The surface covered by this binder was mostly helical: a stretch of leucine, valine, alanine and tyrosine side chains, bordered by charged residues and an N-terminal loop. It belonged to an HTH iclR-type domain-containing protein from Amycolatopsis.

Target sequence: MASDRPASPSVDRTLTVLETLVEAGEGLTLTALARATEIPLATCASIVYTLESRGYARRRVVGRSHFWRATTRLYEIAAPLAGETLPARSR

Starting minibinder, 86 residues: SNGLSPEERRRAREMAAPLRLLLEALAFLNSLGDDPDYEAKLEAFARERVPKLPGVKPGDYPKIVRDLVRIALRLGEQFAAEAAAQ

A model of the two together, with the target as the first chain:
């Protein structure tokens, strides 16, 4: 049986938001993010603003809507795990 | 719009497994709390899962395990510091 709760719920919620943004790829409004993660809207806002300040998330403003997405920073951090010695270079 | 080029989408798909593994490692590390053996347990987690990554040669497993542990520990510290600053 897995642990019922993480050591830091705040860190856990941040990871949930990151996973959701990575899977969505192209962008989500805060309302869509809150619905998808089941995290309260205000908490989602705090998390994405923090991620933005650290370069992990970026928003795009279209009219009054803000669409949040993960940046390439996460992929660059994970790149060593892809075995940078792979035979073919991605374009 | 925020459209990705076909090449950027392909790169994102290639990196999906490594990124997912990193996020899983962070979640695992977070679940350990102040366990005094957290580094050894994180290393065991990595050793079990790195061979499942696509496109990685077995000769690279030790380096990738080391990188996963190092990166997860550093990001874990960063995320914990952000939470504490709230």
């Amino acid at each position: 049986m897995a642990s019922d709760r993480p050591a830091s719920p705040s860190v856990d919620r941040t990871l949930t938001v990151l996973e959701t943004l990575v899977e969505a790829g192209e962008g989500l409004t805060l309302t869509a993010l809150a619905r998808a993660t089941e995290i309260p809207l205000a908490t989602c806002a705090s998390i994405v603003y923090t991620l933005e300040s650290r370069g992990y998330a970026r928003r795009r403003v279209v009219g009054r809507s803000h669409f949040w997405r993960a940046t390439t920073r996460l992929y660059e951090i994970a790149a060593p795990l892809a075995g940078e010695t792979l035979p073919a270079r991605s374009r | 719009s925020n459209g990705l080029s076909p090449e950027e989408r392909r790169r994102a798909r290639e990196m999906a497994a490594p990124l997912r593994l990193l996020l899983e490692a962070l979640a695992f590390l977070n679940s350990l709390g102040d366990d005094p053996d957290y580094e050894a347990k994180l290393e065991a987690f990595a050793r079990e899962r790195v061979p499942k990554l696509p496109g990685v040669k077995p000769g690279d497993y030790p380096k990738i395990v080391r990188d996963l542990v190092r990166i997860a520990l550093r990001l874990g510290e960063q995320f914990a510091a952000e939470a504490a600053a709230q």

The binder met the target chiefly through its first and third helices. Every structure and effect described here came from a prediction of the interface, and none was confirmed by experiment. Each round made one or more mutations in the incumbent, the best binder so far, and only a variant that ranked higher replaced it.

Round 1 made L26A in the first helix, where the leucine had rested against target Leu15. Computed binding went down sharply, and the variant could not be placed reliably on the target. Alanine was probably too short to preserve that hydrophobic contact.

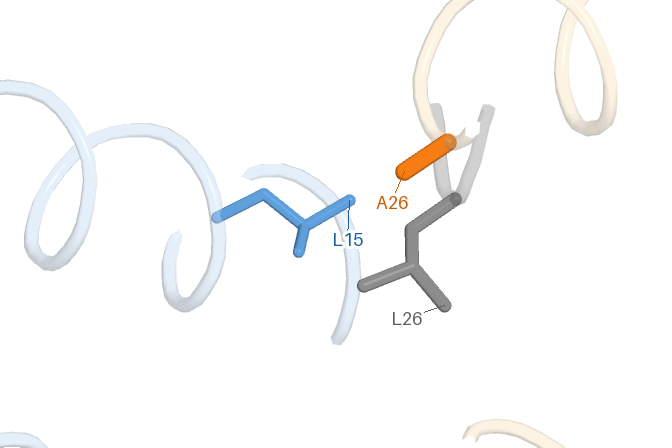
L26A laid onto the incumbent's pose near target Leu15, with the old side chain gray, the new one orange and target residues blue. The close-ups each come from a single predicted structure, whose polar contacts are dashed; a bond that most other predictions lack is treated as absent in the text.

Round 2 combined L26N, D67F and I71Y. Binder Leu26 had contacted target Leu15, Asp67 had met target Pro80, and Ile71 had grazed target Ile77, Pro80 and Leu81. The set was predicted to be severely damaging. No dependable complex emerged; losing Leu26 may have sufficed, though the two new rings could also have contributed.

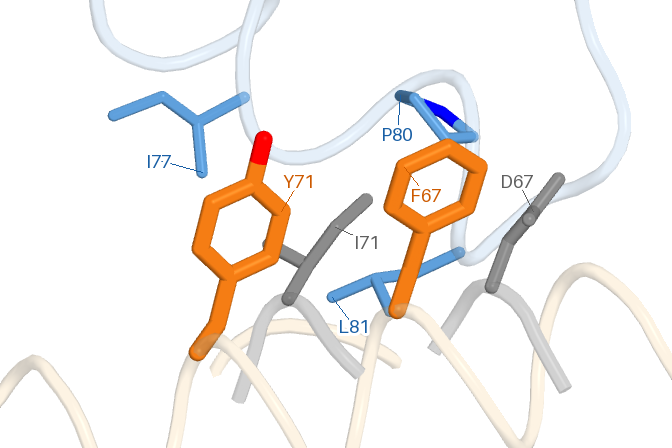
I71Y and D67F beside target Ile77, Pro80 and Leu81.

Round 3 tried Q78E in the third helix, where the glutamine had packed against target Tyr56 and hydrogen-bonded to it. Predicted affinity was higher, and the mutation was kept. Glutamate made the same contacts, so these did not explain the gain, but its charge plausibly suited the nearby target Arg54 and Arg73.

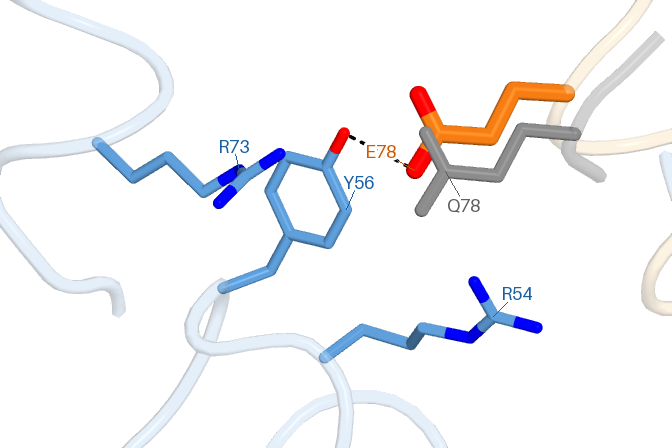
Q78E with target Arg54, Tyr56 and Arg73.

Round 4 introduced A27K at a first-helix alanine that had only just reached target Leu15. The calculation favored it, and it joined the incumbent. Lysine lay along target Leu15, hydrogen-bonded to Thr16 and formed a salt bridge with Glu19. Its long hydrocarbon stem and charged tip apparently matched this boundary between nonpolar and polar surface.

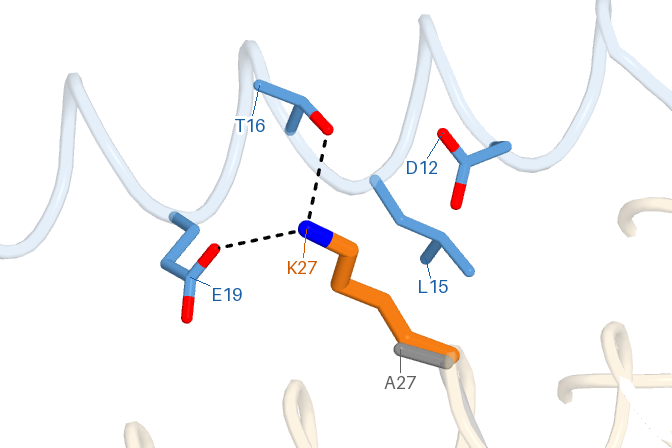
A27K with target Leu15, Thr16 and Glu19.

In round 5, E82M replaced a third-helix glutamate that had touched target Thr50 and paired with Arg54. It was predicted to be tolerated, leaving the incumbent in place. Methionine packed against target Thr50, Arg54 and Tyr56, while binder Ala83 and Gln86 gained contacts. The added packing may have offset the lost salt bridge.

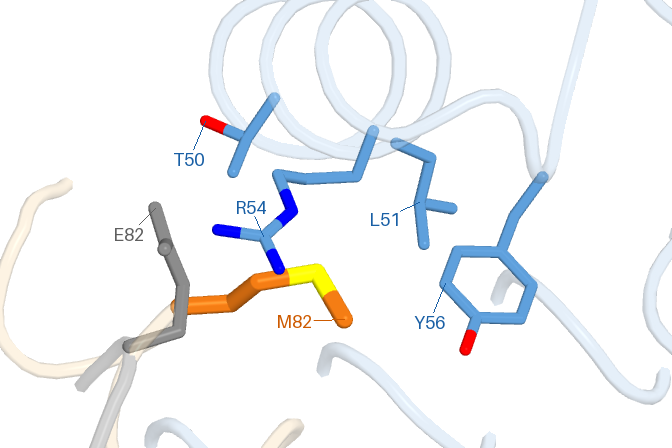
E82M with target Thr50, Arg54 and Tyr56.

Round 6, I64V, shortened a third-helix residue that had leaned on target Leu81. Computed binding held steady. Valine still reached that leucine, suggesting that the extra carbon was dispensable.

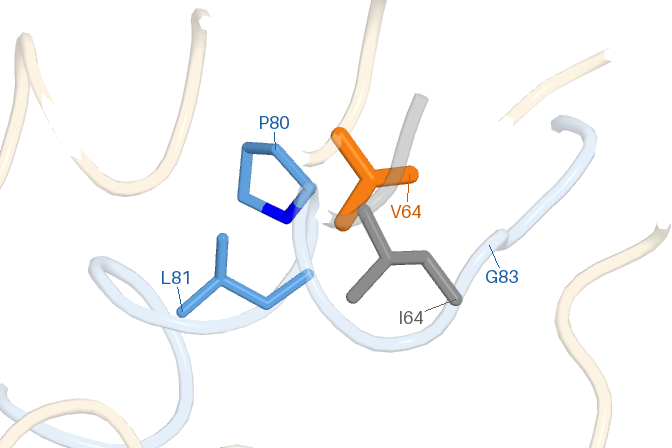
I64V near target Pro80 and Leu81.

Round 7 made R20K in the first helix, where the arginine had brushed target Glu23. The ranking was about the same. Lysine found no lasting partner, but there had probably been little to lose.

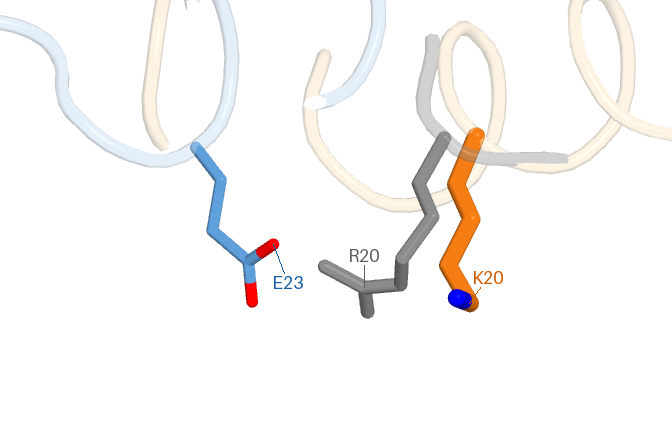
R20K near target Glu23.

Round 8 brought together P18D, D34Y and A83N. First-helix Pro18 had sat against target Leu81 and Ala82, loop residue Asp34 had formed a salt bridge with target Arg5, and third-helix Ala83 had skimmed target Ser8, Ser10 and Val11. The variant ranked far lower, and its placement was uncertain. A charge beside nonpolar target Leu81 was one possible cause, but no mutation was tested alone.

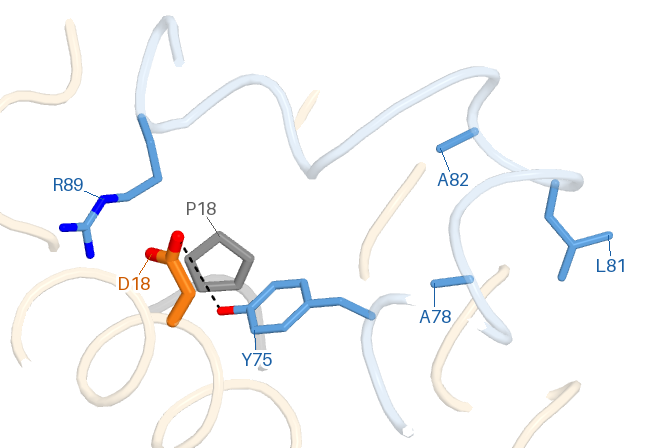
P18D with target Ala78, Leu81 and Ala82.

Round 9 tested N30E in the first helix. The asparagine had contacted target Ser8 and Val11 and hydrogen-bonded to the Ser8 backbone. Predicted affinity was much lower. Glutamate kept the packing, but the hydrogen bond disappeared and the binder shifted. The site likely needed the amide, which can donate a hydrogen bond where a carboxylate cannot.

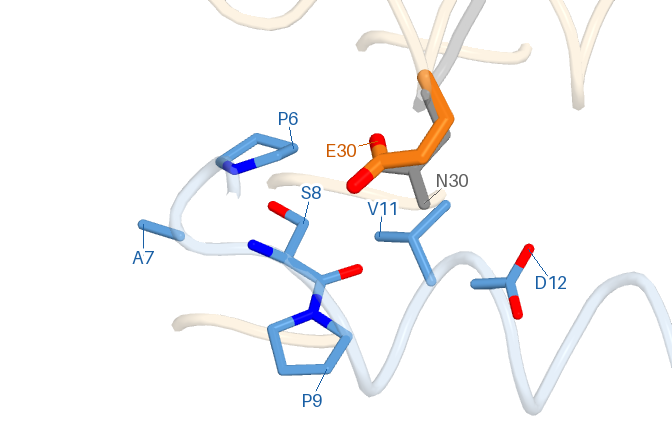
N30E with target Ala7, Ser8, Val11 and Asp12.

In round 10, M15V altered a first-helix methionine that had covered target Tyr75, Ala78 and Ala82. The calculation showed no preference. Valine met target Tyr75 and Ala79, and a few neighboring contacts were rearranged or lost, so methionine's reach seemed unnecessary.

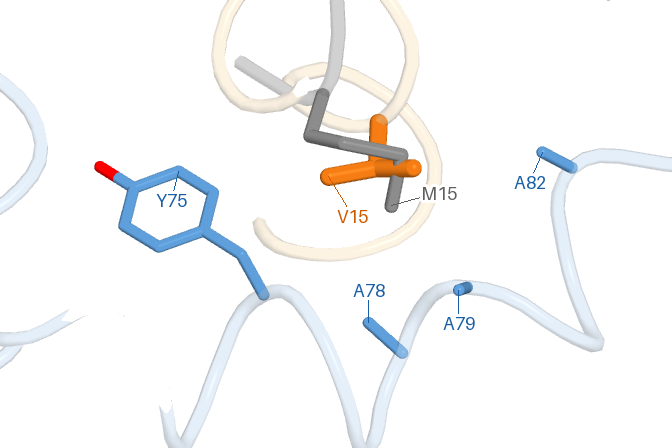
M15V with target Tyr75, Ala78, Ala79 and Ala82.

Round 11, F79Y, added a hydroxyl to a third-helix ring nestled among target Val11, Leu15, Leu18 and Tyr56. It was strongly disfavored by the calculation. Tyrosine kept those partners, but binder Asp34, Glu78 and Glu82 each lost packing. The hydroxyl probably fitted poorly in this largely hydrophobic pocket and disturbed the binder's seating.

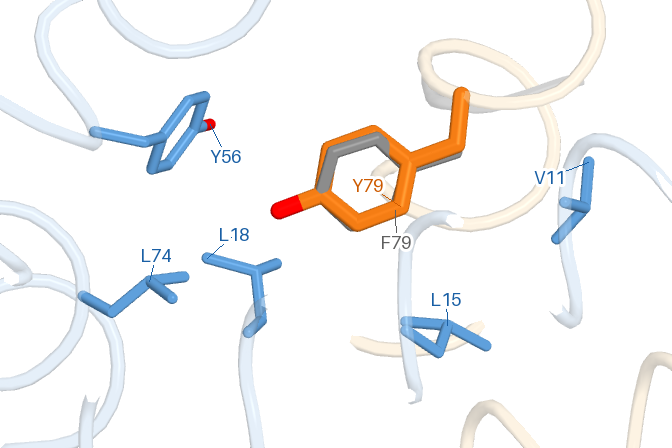
F79Y with target Val11, Leu15, Leu18 and Tyr56.

Round 12 placed L4D in the binder's opening loop, where leucine had made no consistent target contact. Predicted affinity hardly moved. Aspartate just grazed target Glu26, and binder Asp34 lost its packing against target Arg5; both contacts appeared peripheral.

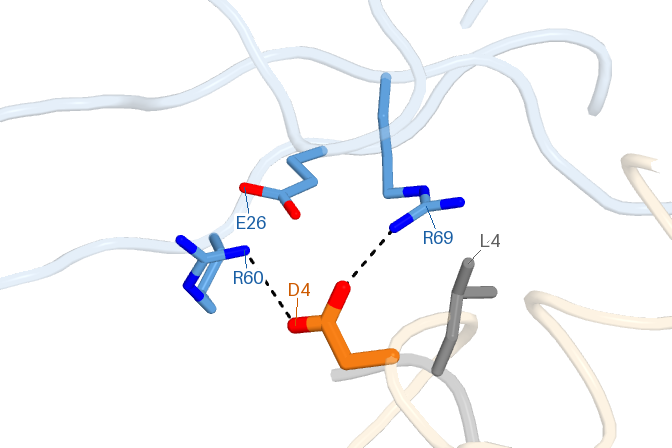
L4D near target Glu26, Arg60 and Arg69.

Round 13 combined E14R, L19E and E82M. In the first helix, Glu14 had lacked a stable partner and Leu19 had contacted target Val22, Leu74 and Tyr75; binder Glu82 had engaged target Thr50 and Arg54. Computed binding went up, and all three were carried forward. Binder Arg14 remained free. The binder's new Glu19 retained leucine's packing, adding a hydrogen bond to the target Tyr75 backbone and a salt bridge with target Arg89. Met82 again covered target Thr50, Arg54 and Tyr56, while binder Met15 lost packing. Since E82M alone had been neutral, the gain presumably involved one or both of the other mutations.

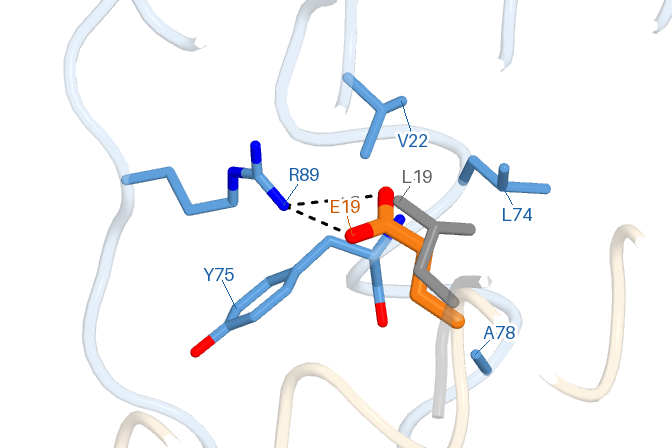
L19E with target Val22, Leu74, Tyr75 and Arg89.

Round 14 made I71M in the third helix, where isoleucine had lightly touched target Ile77 and Leu81. It ranked level with the incumbent. Methionine settled against target Pro80 and Leu81, and the contacts did not reveal why this extra packing brought no benefit.

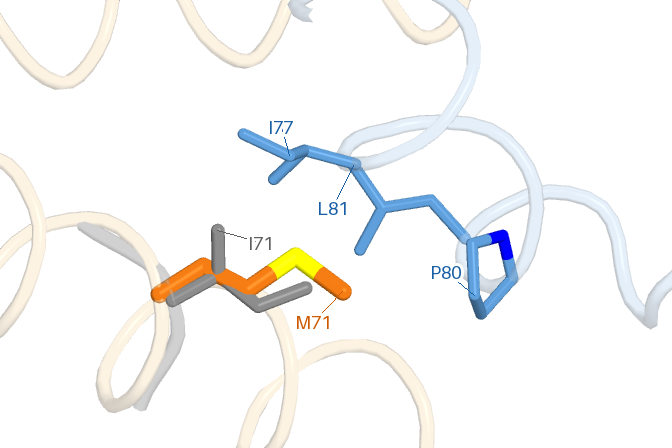
I71M with target Ile77, Pro80 and Leu81.

In round 15, E19W replaced the binder glutamate that had packed by target Val22, Leu74 and Tyr75 and paired with Arg89. It was predicted to be tolerated, without gain. Tryptophan kept the packing and hydrogen-bonded to target Tyr75, while binder Arg20 formed a salt bridge with target Glu19. The link to target Arg89 thus seemed replaceable.

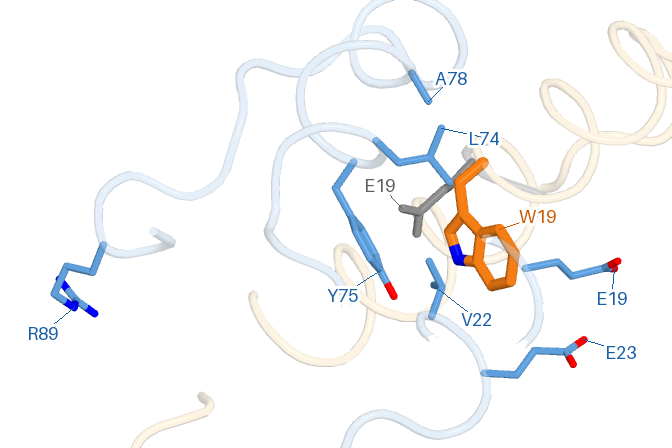
E19W with target Val22, Leu74, Tyr75 and Arg89.

Round 16 tried M15Y, at a methionine that by then only skirted target Tyr75 and Leu86. Computed binding was essentially unchanged. Tyrosine reached target Pro87 instead. Together with the valine result, this suggested a permissive edge position.

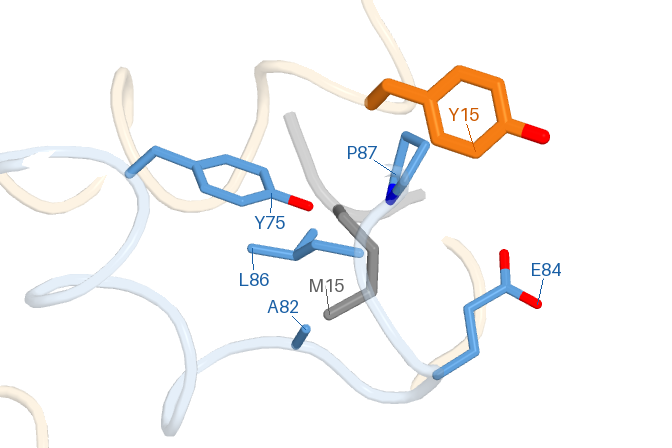
M15Y with target Tyr75, Leu86 and Pro87.

Round 17 joined L22F, D34L and F79V. First-helix Leu22 had contacted target Leu74 and Ala78, Asp34 had brushed target Arg5, and Phe79 had sat among target Thr14, Leu15, Leu18 and Tyr56. Predicted affinity was far lower. Binder Phe22 met target Leu74 and Ile77, Leu34 had no regular partner, and Val79 retained only target Leu15. An underfilled pocket was a likely cause, though it was not isolated.

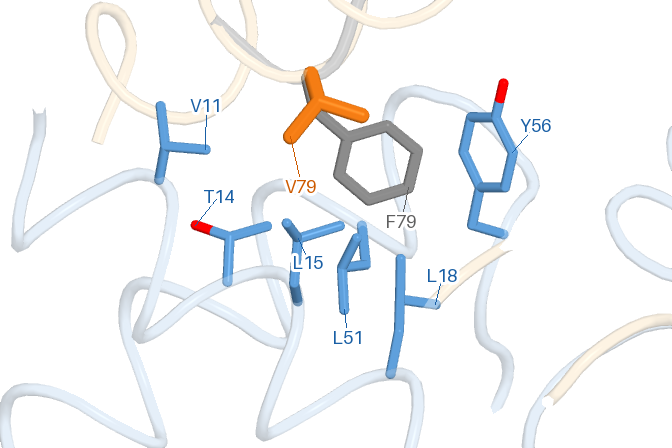
F79V with target Thr14, Leu15, Leu18 and Tyr56.

Round 18 made E19Y, L75P and E78F. Binder Glu19 had engaged target Val22, Leu74, Tyr75 and Arg89, and third-helix Leu75 had rested on target Ile77. Binder Glu78 had bonded to target Tyr56 and, by this stage, formed salt bridges with Arg54 and Arg73. The combination was predicted to be highly damaging, and no trustworthy arrangement resulted. Proline may have disrupted the helix, and phenylalanine could not form salt bridges, but the effects were inseparable.

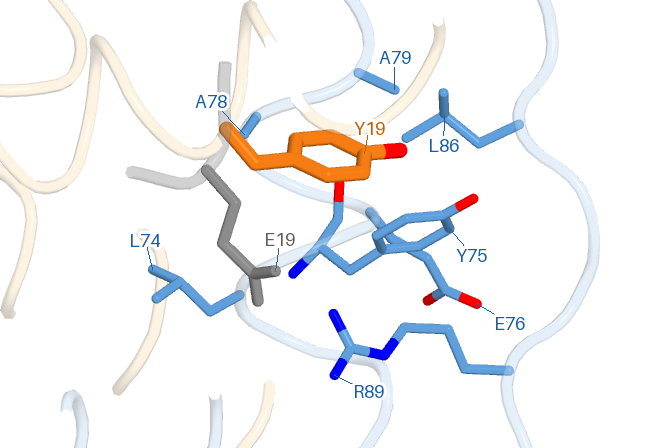
E19Y laid onto the incumbent's pose near target Leu74, Tyr75 and Arg89.

Round 19 combined M15V, D34E and M82D. Met15 had grazed target Tyr75 and Leu86, Asp34 had just reached target Arg5, and Met82 had covered target Thr50, Arg54 and Tyr56. The variant ranked lower. Binder Val15 stayed marginal, and Glu34 packed against target Arg5. Asp82 lost target Tyr56 and formed a salt bridge with Arg54, while binder Glu78 lost its own bridge to that arginine and binder Gln86 lost contacts. The two acids may have competed, although the other mutations could not be excluded.

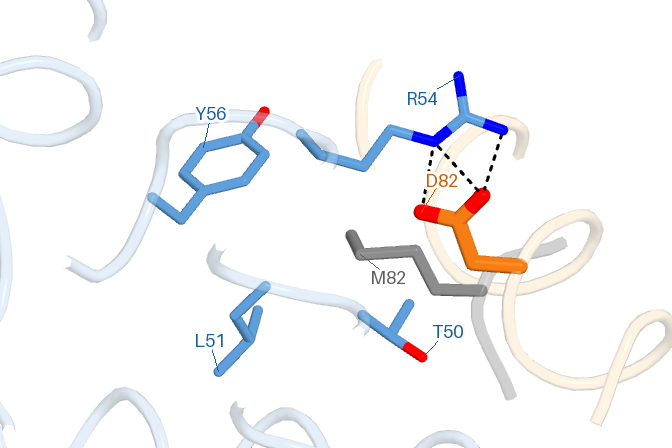
M82D with target Thr50, Arg54 and Tyr56.

The best design was therefore the incumbent from round 13, carrying E14R, L19E, A27K, Q78E and E82M. It ranked far higher than the start, with a confidently predicted interface.

Final sequence: SNGLSPEERRRARRMAAPERLLLEALKFLNSLGDDPDYEAKLEAFARERVPKLPGVKPGDYPKIVRDLVRIALRLGEEFAAMAAAQ

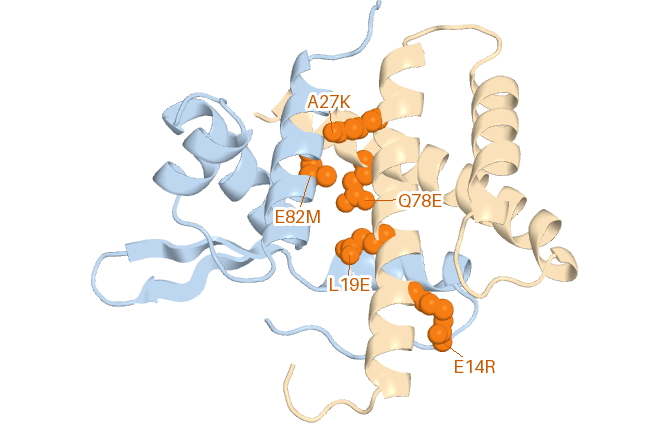
The final complex, with the target pale blue, the binder pale orange and side chains that differ from the start as orange spheres.

Overall, the predictions favored a closely fitted hydrophobic center with complementary charges around it. Single mutations pointed most clearly to three binder residues: Leu26, a large aliphatic side chain on target Leu15; Phe79, a nonpolar ring in the pocket by target Leu18 and Tyr56; and Asn30, an amide at the target Ser8 backbone. Binder Leu22, Leu23, Ile64, Leu68 and Leu75 extended the nonpolar face. At the rim, computed binding benefited from Lys27 facing target Glu19 and from Glu78 facing target Arg54 and Arg73.

Binder positions 19 and 82 accepted either charged or nonpolar side chains long enough to pack, while positions 4, 15, 20, 64 and 71 tolerated the single mutations tried. The calculation argued against shrinking Leu26, putting an acid in place of Asn30 or adding a hydroxyl to Phe79. Less certainly, because these came only in combinations, it also disfavored a small residue at binder position 79, aspartate at 18 or 82, and proline within the third helix.